The target is a muconolactone isomerase domain-containing protein: MQRETHAQSANPPTPTTKILAIGTLNPGVDPAAARAILPIEVRETVKLYLDGKIDQWYSLQGRPGVAFILNVTDAAAAHAMLEKLPLGQAHLMSFELTPLAPLNPLR

The starting binder is a nanobody, numbered sequentially along its chain: EVQLLESGGGEVQPGGSLRLSCAASGFTFSESSMSWYRQAPGKQREWVSTILTNGLGFLAESVKGRFTISRDNAKNTLYLQMSSLRAEDTAVYYCAKFEYIYDSTNYRSRVRAYWGQGTLVTVKP

Folding the sequences together gives this model.
């Protein structure tokens, strides 16, 4: 009697190389509050970009929100970093993180 | 344990002033943003003001020019200076601190809120 030893269970985990962060405004947020904070938010995200933490940034189409491609590879560290941004500090925005790796056939 | 204790509420005539205080403990106050919210009878709780860790404050449009948010990191205390008070400012005022809770299974964050007990501000008609 053998245990299952197929290659899919033996391969080392693929390391995370980027994190996709989708930030959306929380339900019921006063848009005026978000608007008041946004100029400082932009300044702080530029700092993260220049520090090499944010690789790419986008606005969501069709709804309020942002998409960041992060160079930070630890999900807990990425969460902590985003919560320090002004909209995160004011808890007007929540983030969903998706760790990313290169496409499977390219590894 | 996070604890928030508001004080300074009371009855005031229209046009009057009050200063609210919130004594905080159980977390590193200087590393946390802080907020004021209020809830009038029969209404949903609404955002009033937020102050960031660097001391920069933001105010709801309805109170801009009349209220000022500030913090004293040495005393772990948040303040709301209210002036030119109006009847519509009558509410229970809450000090709030938030933190994110990360769901590593779904890679999502939720917000956990800590509220004080509130302090009642009544602006007489």
């Amino acid at each position: 009697m053998q245990r299952e030893t197929h290659a899919q269970s033996a391969n080392p985990p693929t390391p995370t190389t980027k994190i996709l962060a989708i930030g959306t405004l929380n339900p019921g947020v006063d848009p005026a509050a978000a608007r008041a904070i946004l100029p400082i938010e932009v300044r702080e995200t530029v700092k993260l970009y220049l520090d090499g933490k944010i690789d790419q940034w986008y606005s969501l189409q069709g709804r309020p929100g942002v998409a960041f491609i992060l160079n930070v590879t630890d999900a807990a560290a990425a969460h902590a970093m985003l919560e320090k941004l002004p909209l995160g500090q004011a808890h007007l925005m929540s983030f969903e993180l998706t760790p990313l790796a290169p496409l499977n056939p390219l590894r | 344990e996070v604890q928030l204790l508001e004080s300074g509420g009371g009855e005031v005539q229209p046009g009057g002033s009050l200063r609210l205080s919130c004594a905080a403990s159980g977390f590193t106050f200087s590393e946390s943003s802080m907020s004021w919210y209020r809830q009038a009878p029969g209404k949903q709780r609404e955002w009033v003001s937020t102050i960031l860790t660097n001391g920069l404050g933001f105010l709801a449009e309805s109170v801009k020019g009349r209220f000022t948010i500030s913090r004293d990191n040495a005393k772990n205390t948040l303040y709301l200076q209210m002036s030119s008070l109006r009847a519509e400012d009558t509410a229970v005022y809450y000090c709030a601190k938030f933190e994110y809770i990360y769901d590593s299974t779904n890679y999502r964050s939720r917000v956990r809120a800590y509220w004080g007990q509130g302090t009642l501000v009544t602006v007489k008609p």

All structures and binding changes described here are computed predictions, not experimental observations.

Is the binder's L56Y variant predicted to be a weaker or stronger partner for the target? Apparently neither. Leu56, in CDR2, rests against the target's Ile40, and tyrosine does the same. The larger ring seems to add nothing useful, so the starting design stays.

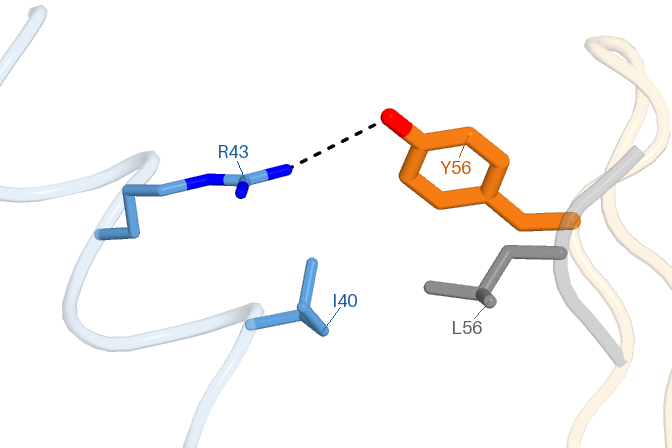
L56Y beside target Ile40 and Arg43, with the old side chain grey, the new one orange and target residues blue. Throughout, dashed lines are the polar contacts of just the one model drawn; the discussion ignores those that don't recur across predictions.

Would the F98I variant be a stronger or a weaker candidate for binding? Much weaker, by prediction. In CDR3, Phe98 lies against the target's His91 and hydrogen-bonds to it through the backbone. Isoleucine yields no reliable model of the complex, which suggests that the flat ring helps seat this loop.

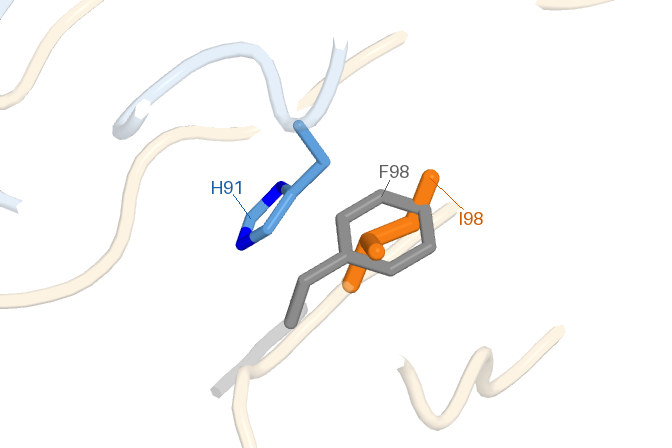
F98I with target His91.

Is F58S expected to be favourable or unfavourable for binding? Strongly unfavourable. Phe58, in CDR2, covers Ala36, Ile37 and Ile40 on a target helix. With serine the binder's placement becomes uncertain, probably because a small polar side chain cannot cover this hydrophobic patch.

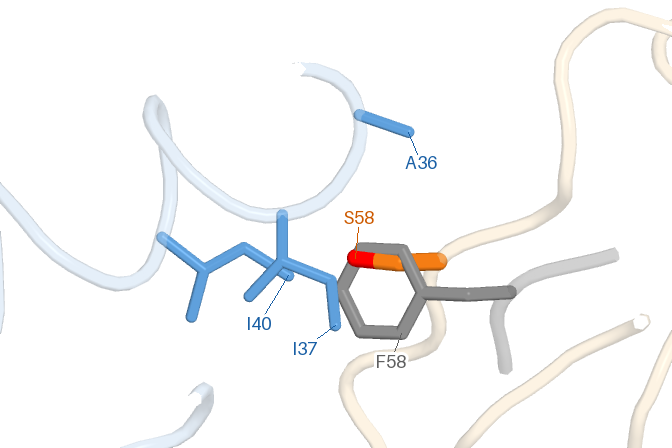
F58S with target Ala36, Ile37 and Ile40.

Would L52V count as an affinity-maturing mutation? No, it sharply erodes predicted affinity. Leu52, in CDR2, touches the target's Pro86 and Gln89, whereas the valine design has no dependable bound position. Valine is also hydrophobic, but it may be too short to reach them.

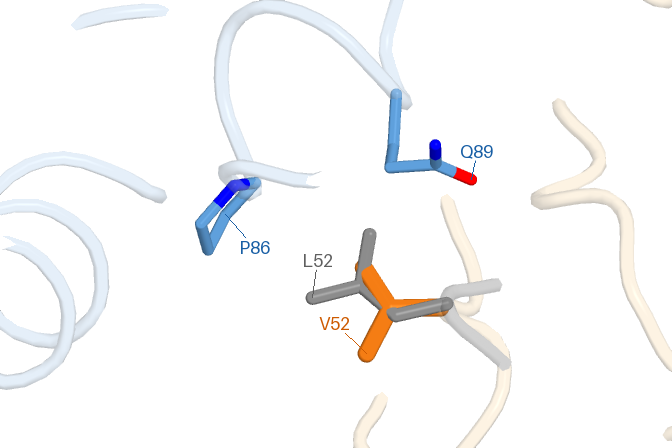
L52V with target Pro86 and Gln89.

If I introduce L52Y, does binding go down? Yes, it is predicted to drop steeply. Tyrosine offers more reach than the leucine that meets target Pro86 and Gln89, yet no convincing complex emerges. Either its bulk or its hydroxyl could be responsible, and this design alone cannot separate the two.

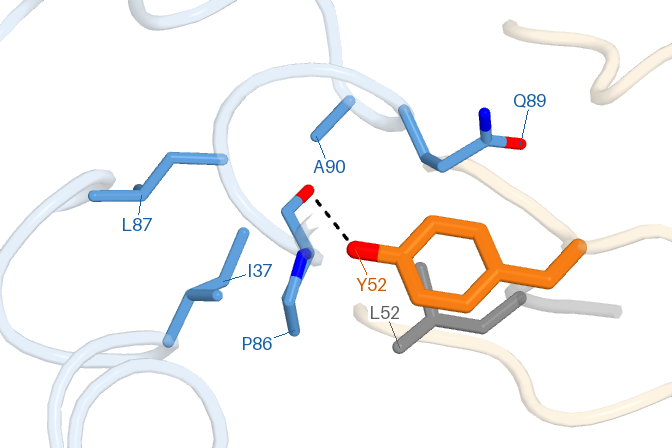
L52Y with target Ile37, Pro86, Leu87, Gln89 and Ala90.

Does the Y100T variant enhance binding to the target? Yes, it enhances modelled binding. In CDR3, Tyr100 lies against target His79, Glu83, Gly88 and His91 and hydrogen-bonds to the backbones of Gly88 and Met93. Threonine trades all this for a hydrogen bond to His91, and binder Ser33 loses its packing against target Gln89. A compact polar residue may fit beside His91 more comfortably, even though it touches less. Y100T is carried forward.

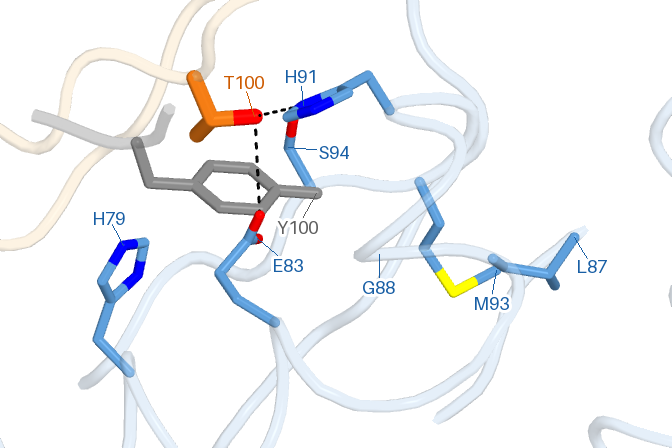
Y100T with target residues including His79, Glu83, Gly88, His91 and Met93.

With Thr100 in the binder, is the F58S variant a weaker or stronger partner? Far weaker than the best design so far, the prediction says. Removing the ring from target Ala36, Ile37 and Ile40 again leaves the complex unresolved, so the gain in CDR3 does not appear to compensate.

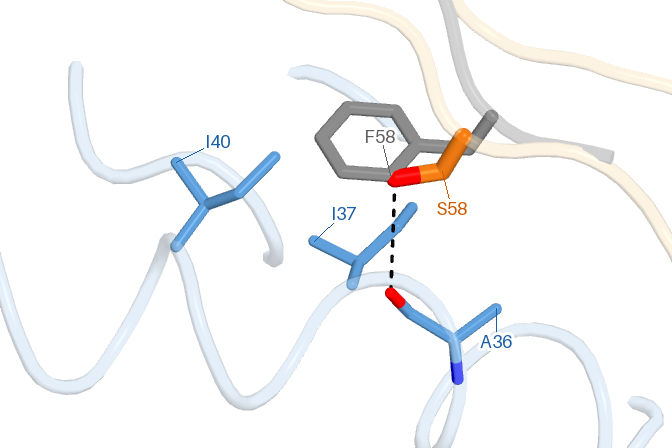
F58S with Ala36, Ile37 and Ile40 of the target.

Would the R108T variant be a stronger or a weaker candidate? Stronger, it seems from the calculation. Arg108, in CDR3, forms a salt bridge with Glu96 on a target strand, and threonine keeps the contact without the charge pairing. The contacts do not explain the gain, though immobilising and desolvating a long arginine can cost more than a salt bridge returns. R108T joins Y100T in the best design so far.

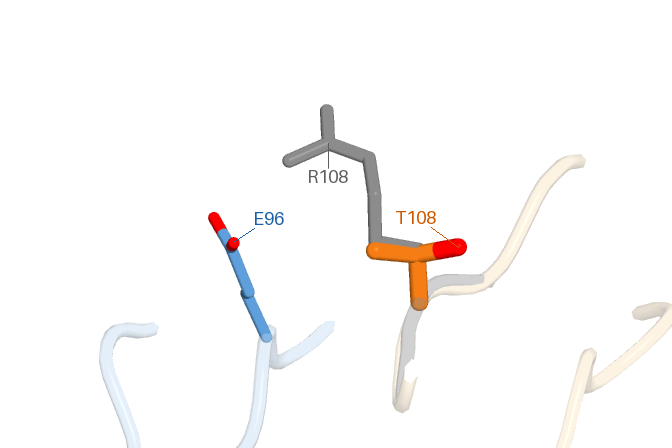
R108T with target Glu96.

Is L52D predicted to be favourable or unfavourable for binding? Highly unfavourable. The binder's Leu52 now leans on target Pro86, and with aspartate no trustworthy arrangement is found. Burying a negative charge against a nonpolar proline ring is likely to be costly.

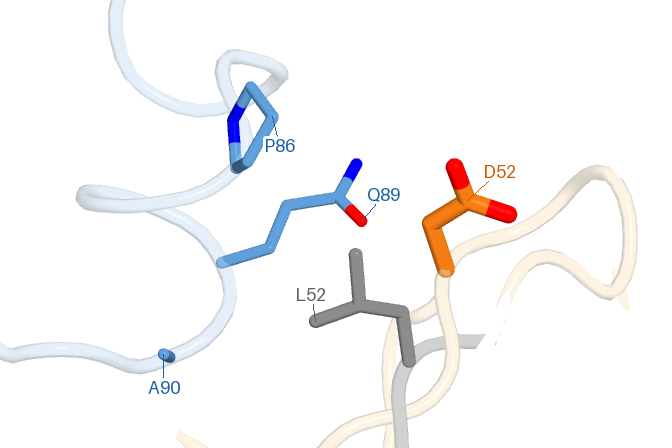
L52D with target Pro86, Gln89 and Ala90.

Would L56Y be affinity-maturing alongside the two threonine mutations? No, it erodes computed affinity. Either side chain touches target Ile40, but other contacts shift: binder Leu52 and Thr53 pick up contacts with target Gln89, and binder Val111 moves from target Asn26 to His91. These shifts give no clear cause, but a mutation that is neutral in one background can evidently cost something in another.

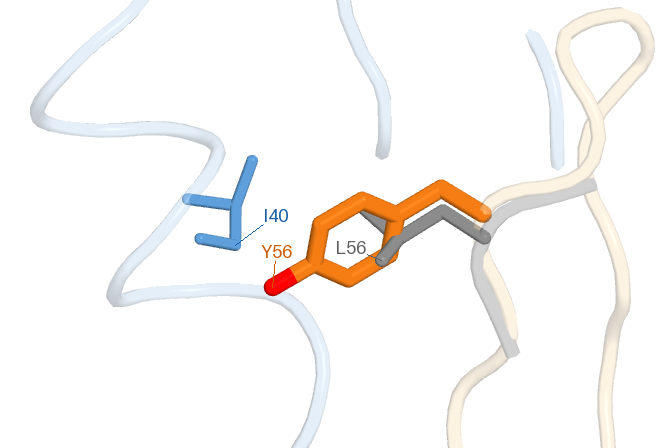
L56Y with target Ile40.

If I introduce T100N, does binding go down? Yes, predicted binding falls a long way. In the best design so far, Thr100 touches target Glu83 and hydrogen-bonds to His91 through both side chain and backbone. Asparagine touches both residues but bonds to Glu83 instead. Further along CDR3, Tyr107 loses its packing and backbone hydrogen bond with target Leu97, and Thr108 leaves target Glu96. The new bond may draw the loop off that strand, a loss that added contacts with target Gln89 do not offset.

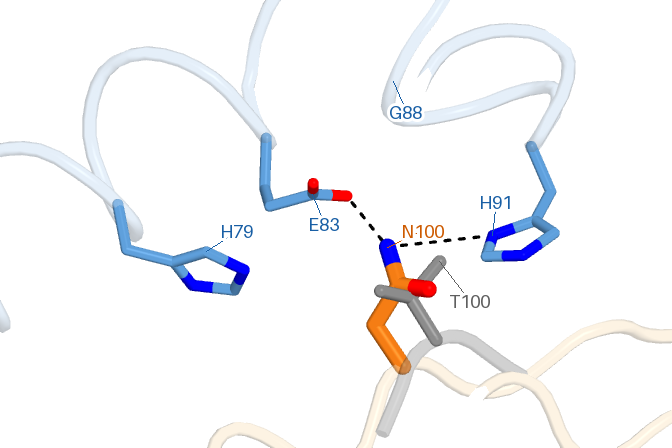
T100N with target His79, Glu83, Gly88 and His91.

Does the Y102N variant enhance binding? No, it is expected to reduce it. Tyr102, in CDR3, sits against His79 on a target helix. Asparagine keeps that contact and adds hydrogen bonds to target His79 and Glu83. Such bonds must compete with water, and here they seem to be worth less than the aromatic ring.

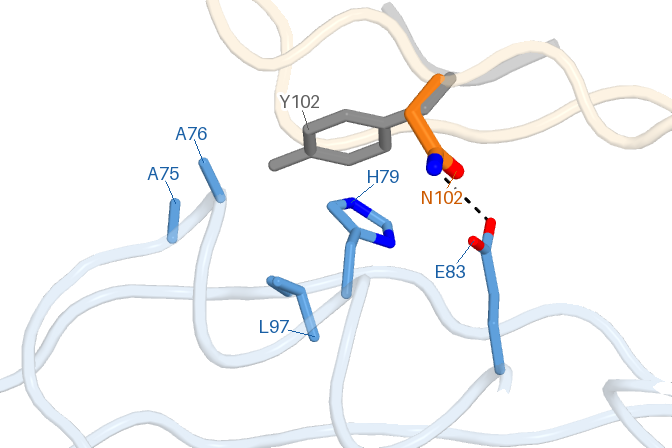
Y102N with target Ala75, Ala76, His79, Glu83 and Leu97.

Is the S33H variant a weaker or stronger partner for the target? Much weaker, as modelled. Ser33, in CDR1, hydrogen-bonds to the backbone of target Gln89. With histidine the binder cannot be placed with any certainty, perhaps because the ring is too large for so close an approach to the target's main chain.

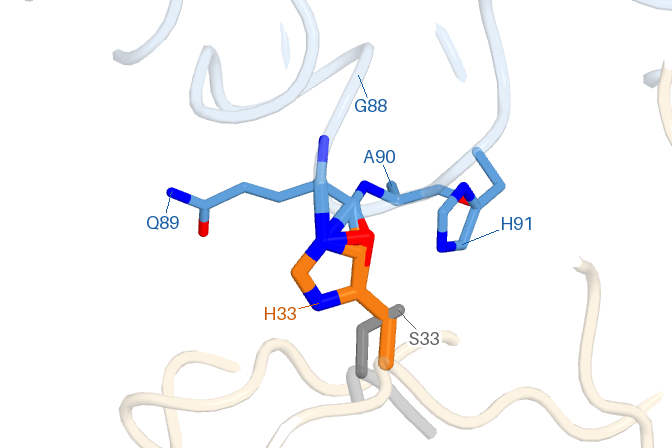
S33H with target Gly88, Gln89, Ala90 and His91.

Would the F58Y variant be a stronger or a weaker candidate for binding? Weaker, according to the prediction. Tyrosine retains target Ile37 and Ile40 but loses Ala36. Binder Leu56 also parts from Ile40, and binder Thr100 loses its backbone hydrogen bond to target His91. The added hydroxyl plausibly nudges the ring on this nonpolar patch, with effects that spread across the interface.

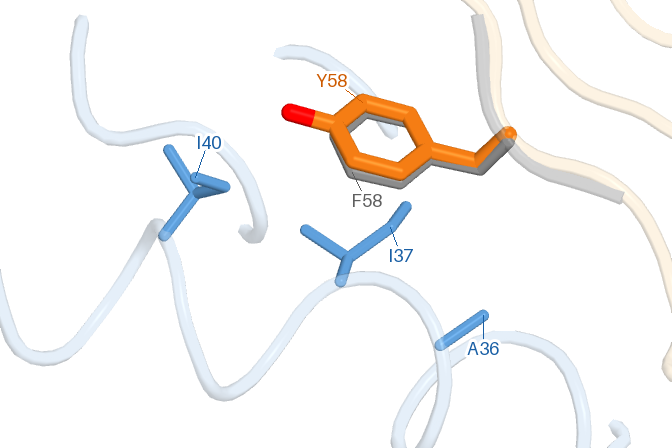
F58Y with target Ala36, Ile37 and Ile40.

Is S104E favourable or unfavourable for binding? Neither; it looks neutral in the model. At this CDR3 position, neither serine nor glutamate makes lasting contact with the target, which probably explains why the new charge matters little. The mutation is not kept.

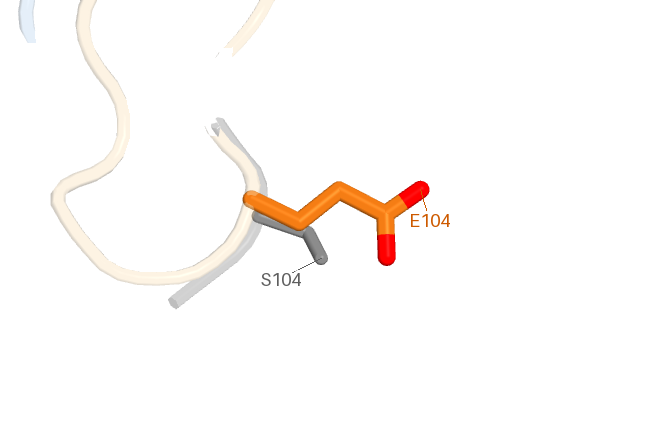
S104E, with no target residue near enough to draw.

Would T50H be considered affinity-maturing? No, it severely erodes predicted affinity. Thr50, in CDR2, only grazes target Ala90. Histidine presses against both Ala90 and Ile37, and binder Ser33, Leu52 and Thr53 gain contacts with target Gln89, while binder Val111 loses target Asn26. So large a penalty is not obvious from these contacts, although the ring may crowd the interface or bury unpaired polar atoms.

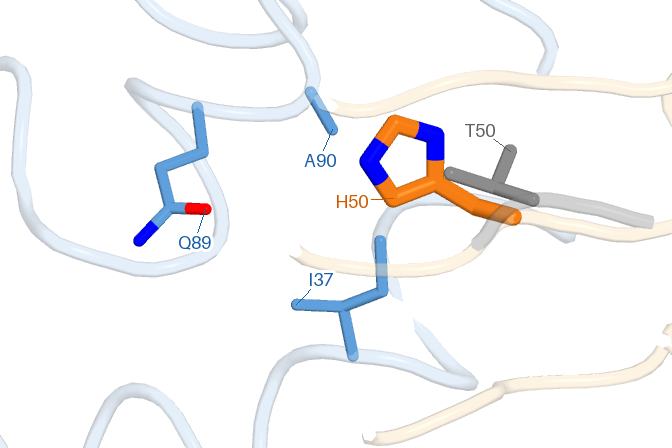
T50H with target Ile37, Gln89 and Ala90.

If I introduce L52F, does binding go down? No, it is predicted to go up. Where the binder's Leu52 touches only target Pro86, phenylalanine spans Ile37, Pro86, Gln89 and Ala90. That apparently outweighs the loss of binder Thr53's hydrogen bond to Gln89 and of binder Leu56's contact with target Ile40. Since a ring fits here, tyrosine's trouble may be its hydroxyl, though that comparison involves a different background. L52F is carried forward.

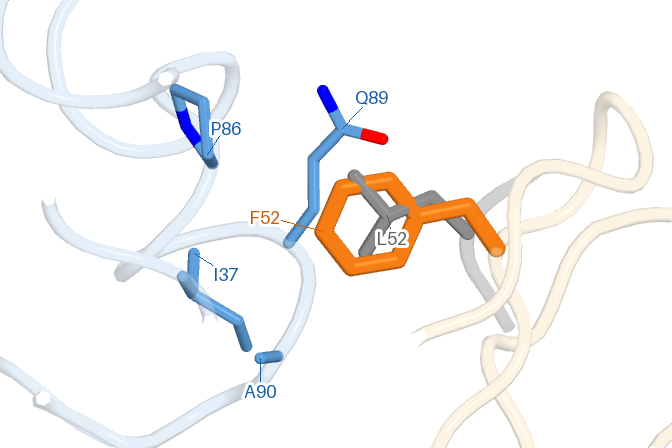
L52F with target Ile37, Pro86, Gln89 and Ala90.

Does the Y102L variant enhance binding to the target? No, it greatly reduces computed binding. Leucine touches target His79 just as tyrosine does, so the contacts leave the drop unexplained. Together with Y102N, it suggests that His79 is better matched by a flat aromatic face.

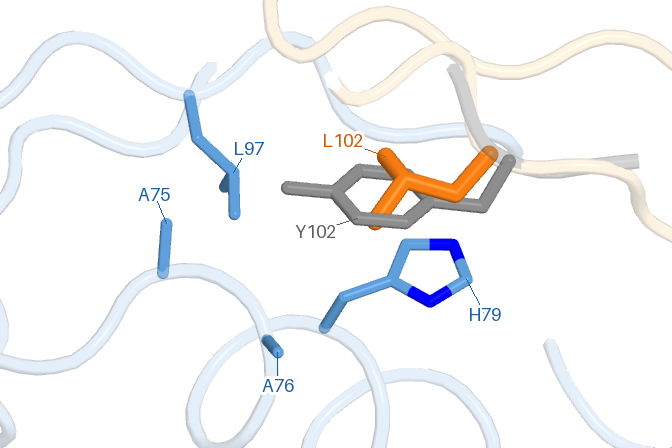
Y102L with target Ala75, Ala76, His79 and Leu97.

The best design overall carries L52F, Y100T and R108T, has a confidently modelled interface, and is predicted to bind far better than the start: EVQLLESGGGEVQPGGSLRLSCAASGFTFSESSMSWYRQAPGKQREWVSTIFTNGLGFLAESVKGRFTISRDNAKNTLYLQMSSLRAEDTAVYYCAKFETIYDSTNYTSRVRAYWGQGTLVTVKP

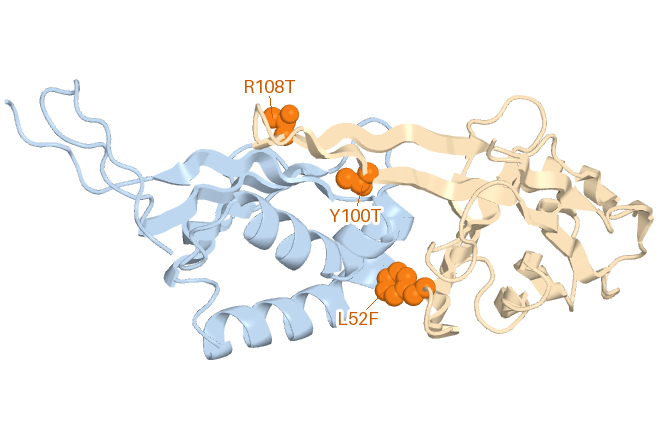
The final complex, with the target pale blue, the binder pale orange and side chains that differ from the start as orange spheres.

Against this target, the predictions favour phenylalanine at three binder positions: 58 over target Ala36, Ile37 and Ile40, 52 between Ile37 and the helix bearing Pro86, and 98 against His91. They also favour the binder's aromatic Tyr102 against target His79. Compact polar side chains do best at binder Ser33, beside the backbone of target Gln89, at Thr100, beside target His91, and at Thr108, beside target Glu96. The binder's framework Trp47 lies on target Asp30, Ala32, Ala33 and Ala36, and its Tyr107 pairs with the backbone of target Leu97, though neither is tested by mutation.

The predictions argue against valine, aspartate or tyrosine at binder position 52, histidine at 33 or 50, asparagine at 100, a hydroxyl at 58, and removal of the rings at 58, 98 or 102. Tyrosine at 56 is neutral at best. Throughout, they favour a side chain of suitable size and polarity over one that simply makes more contacts.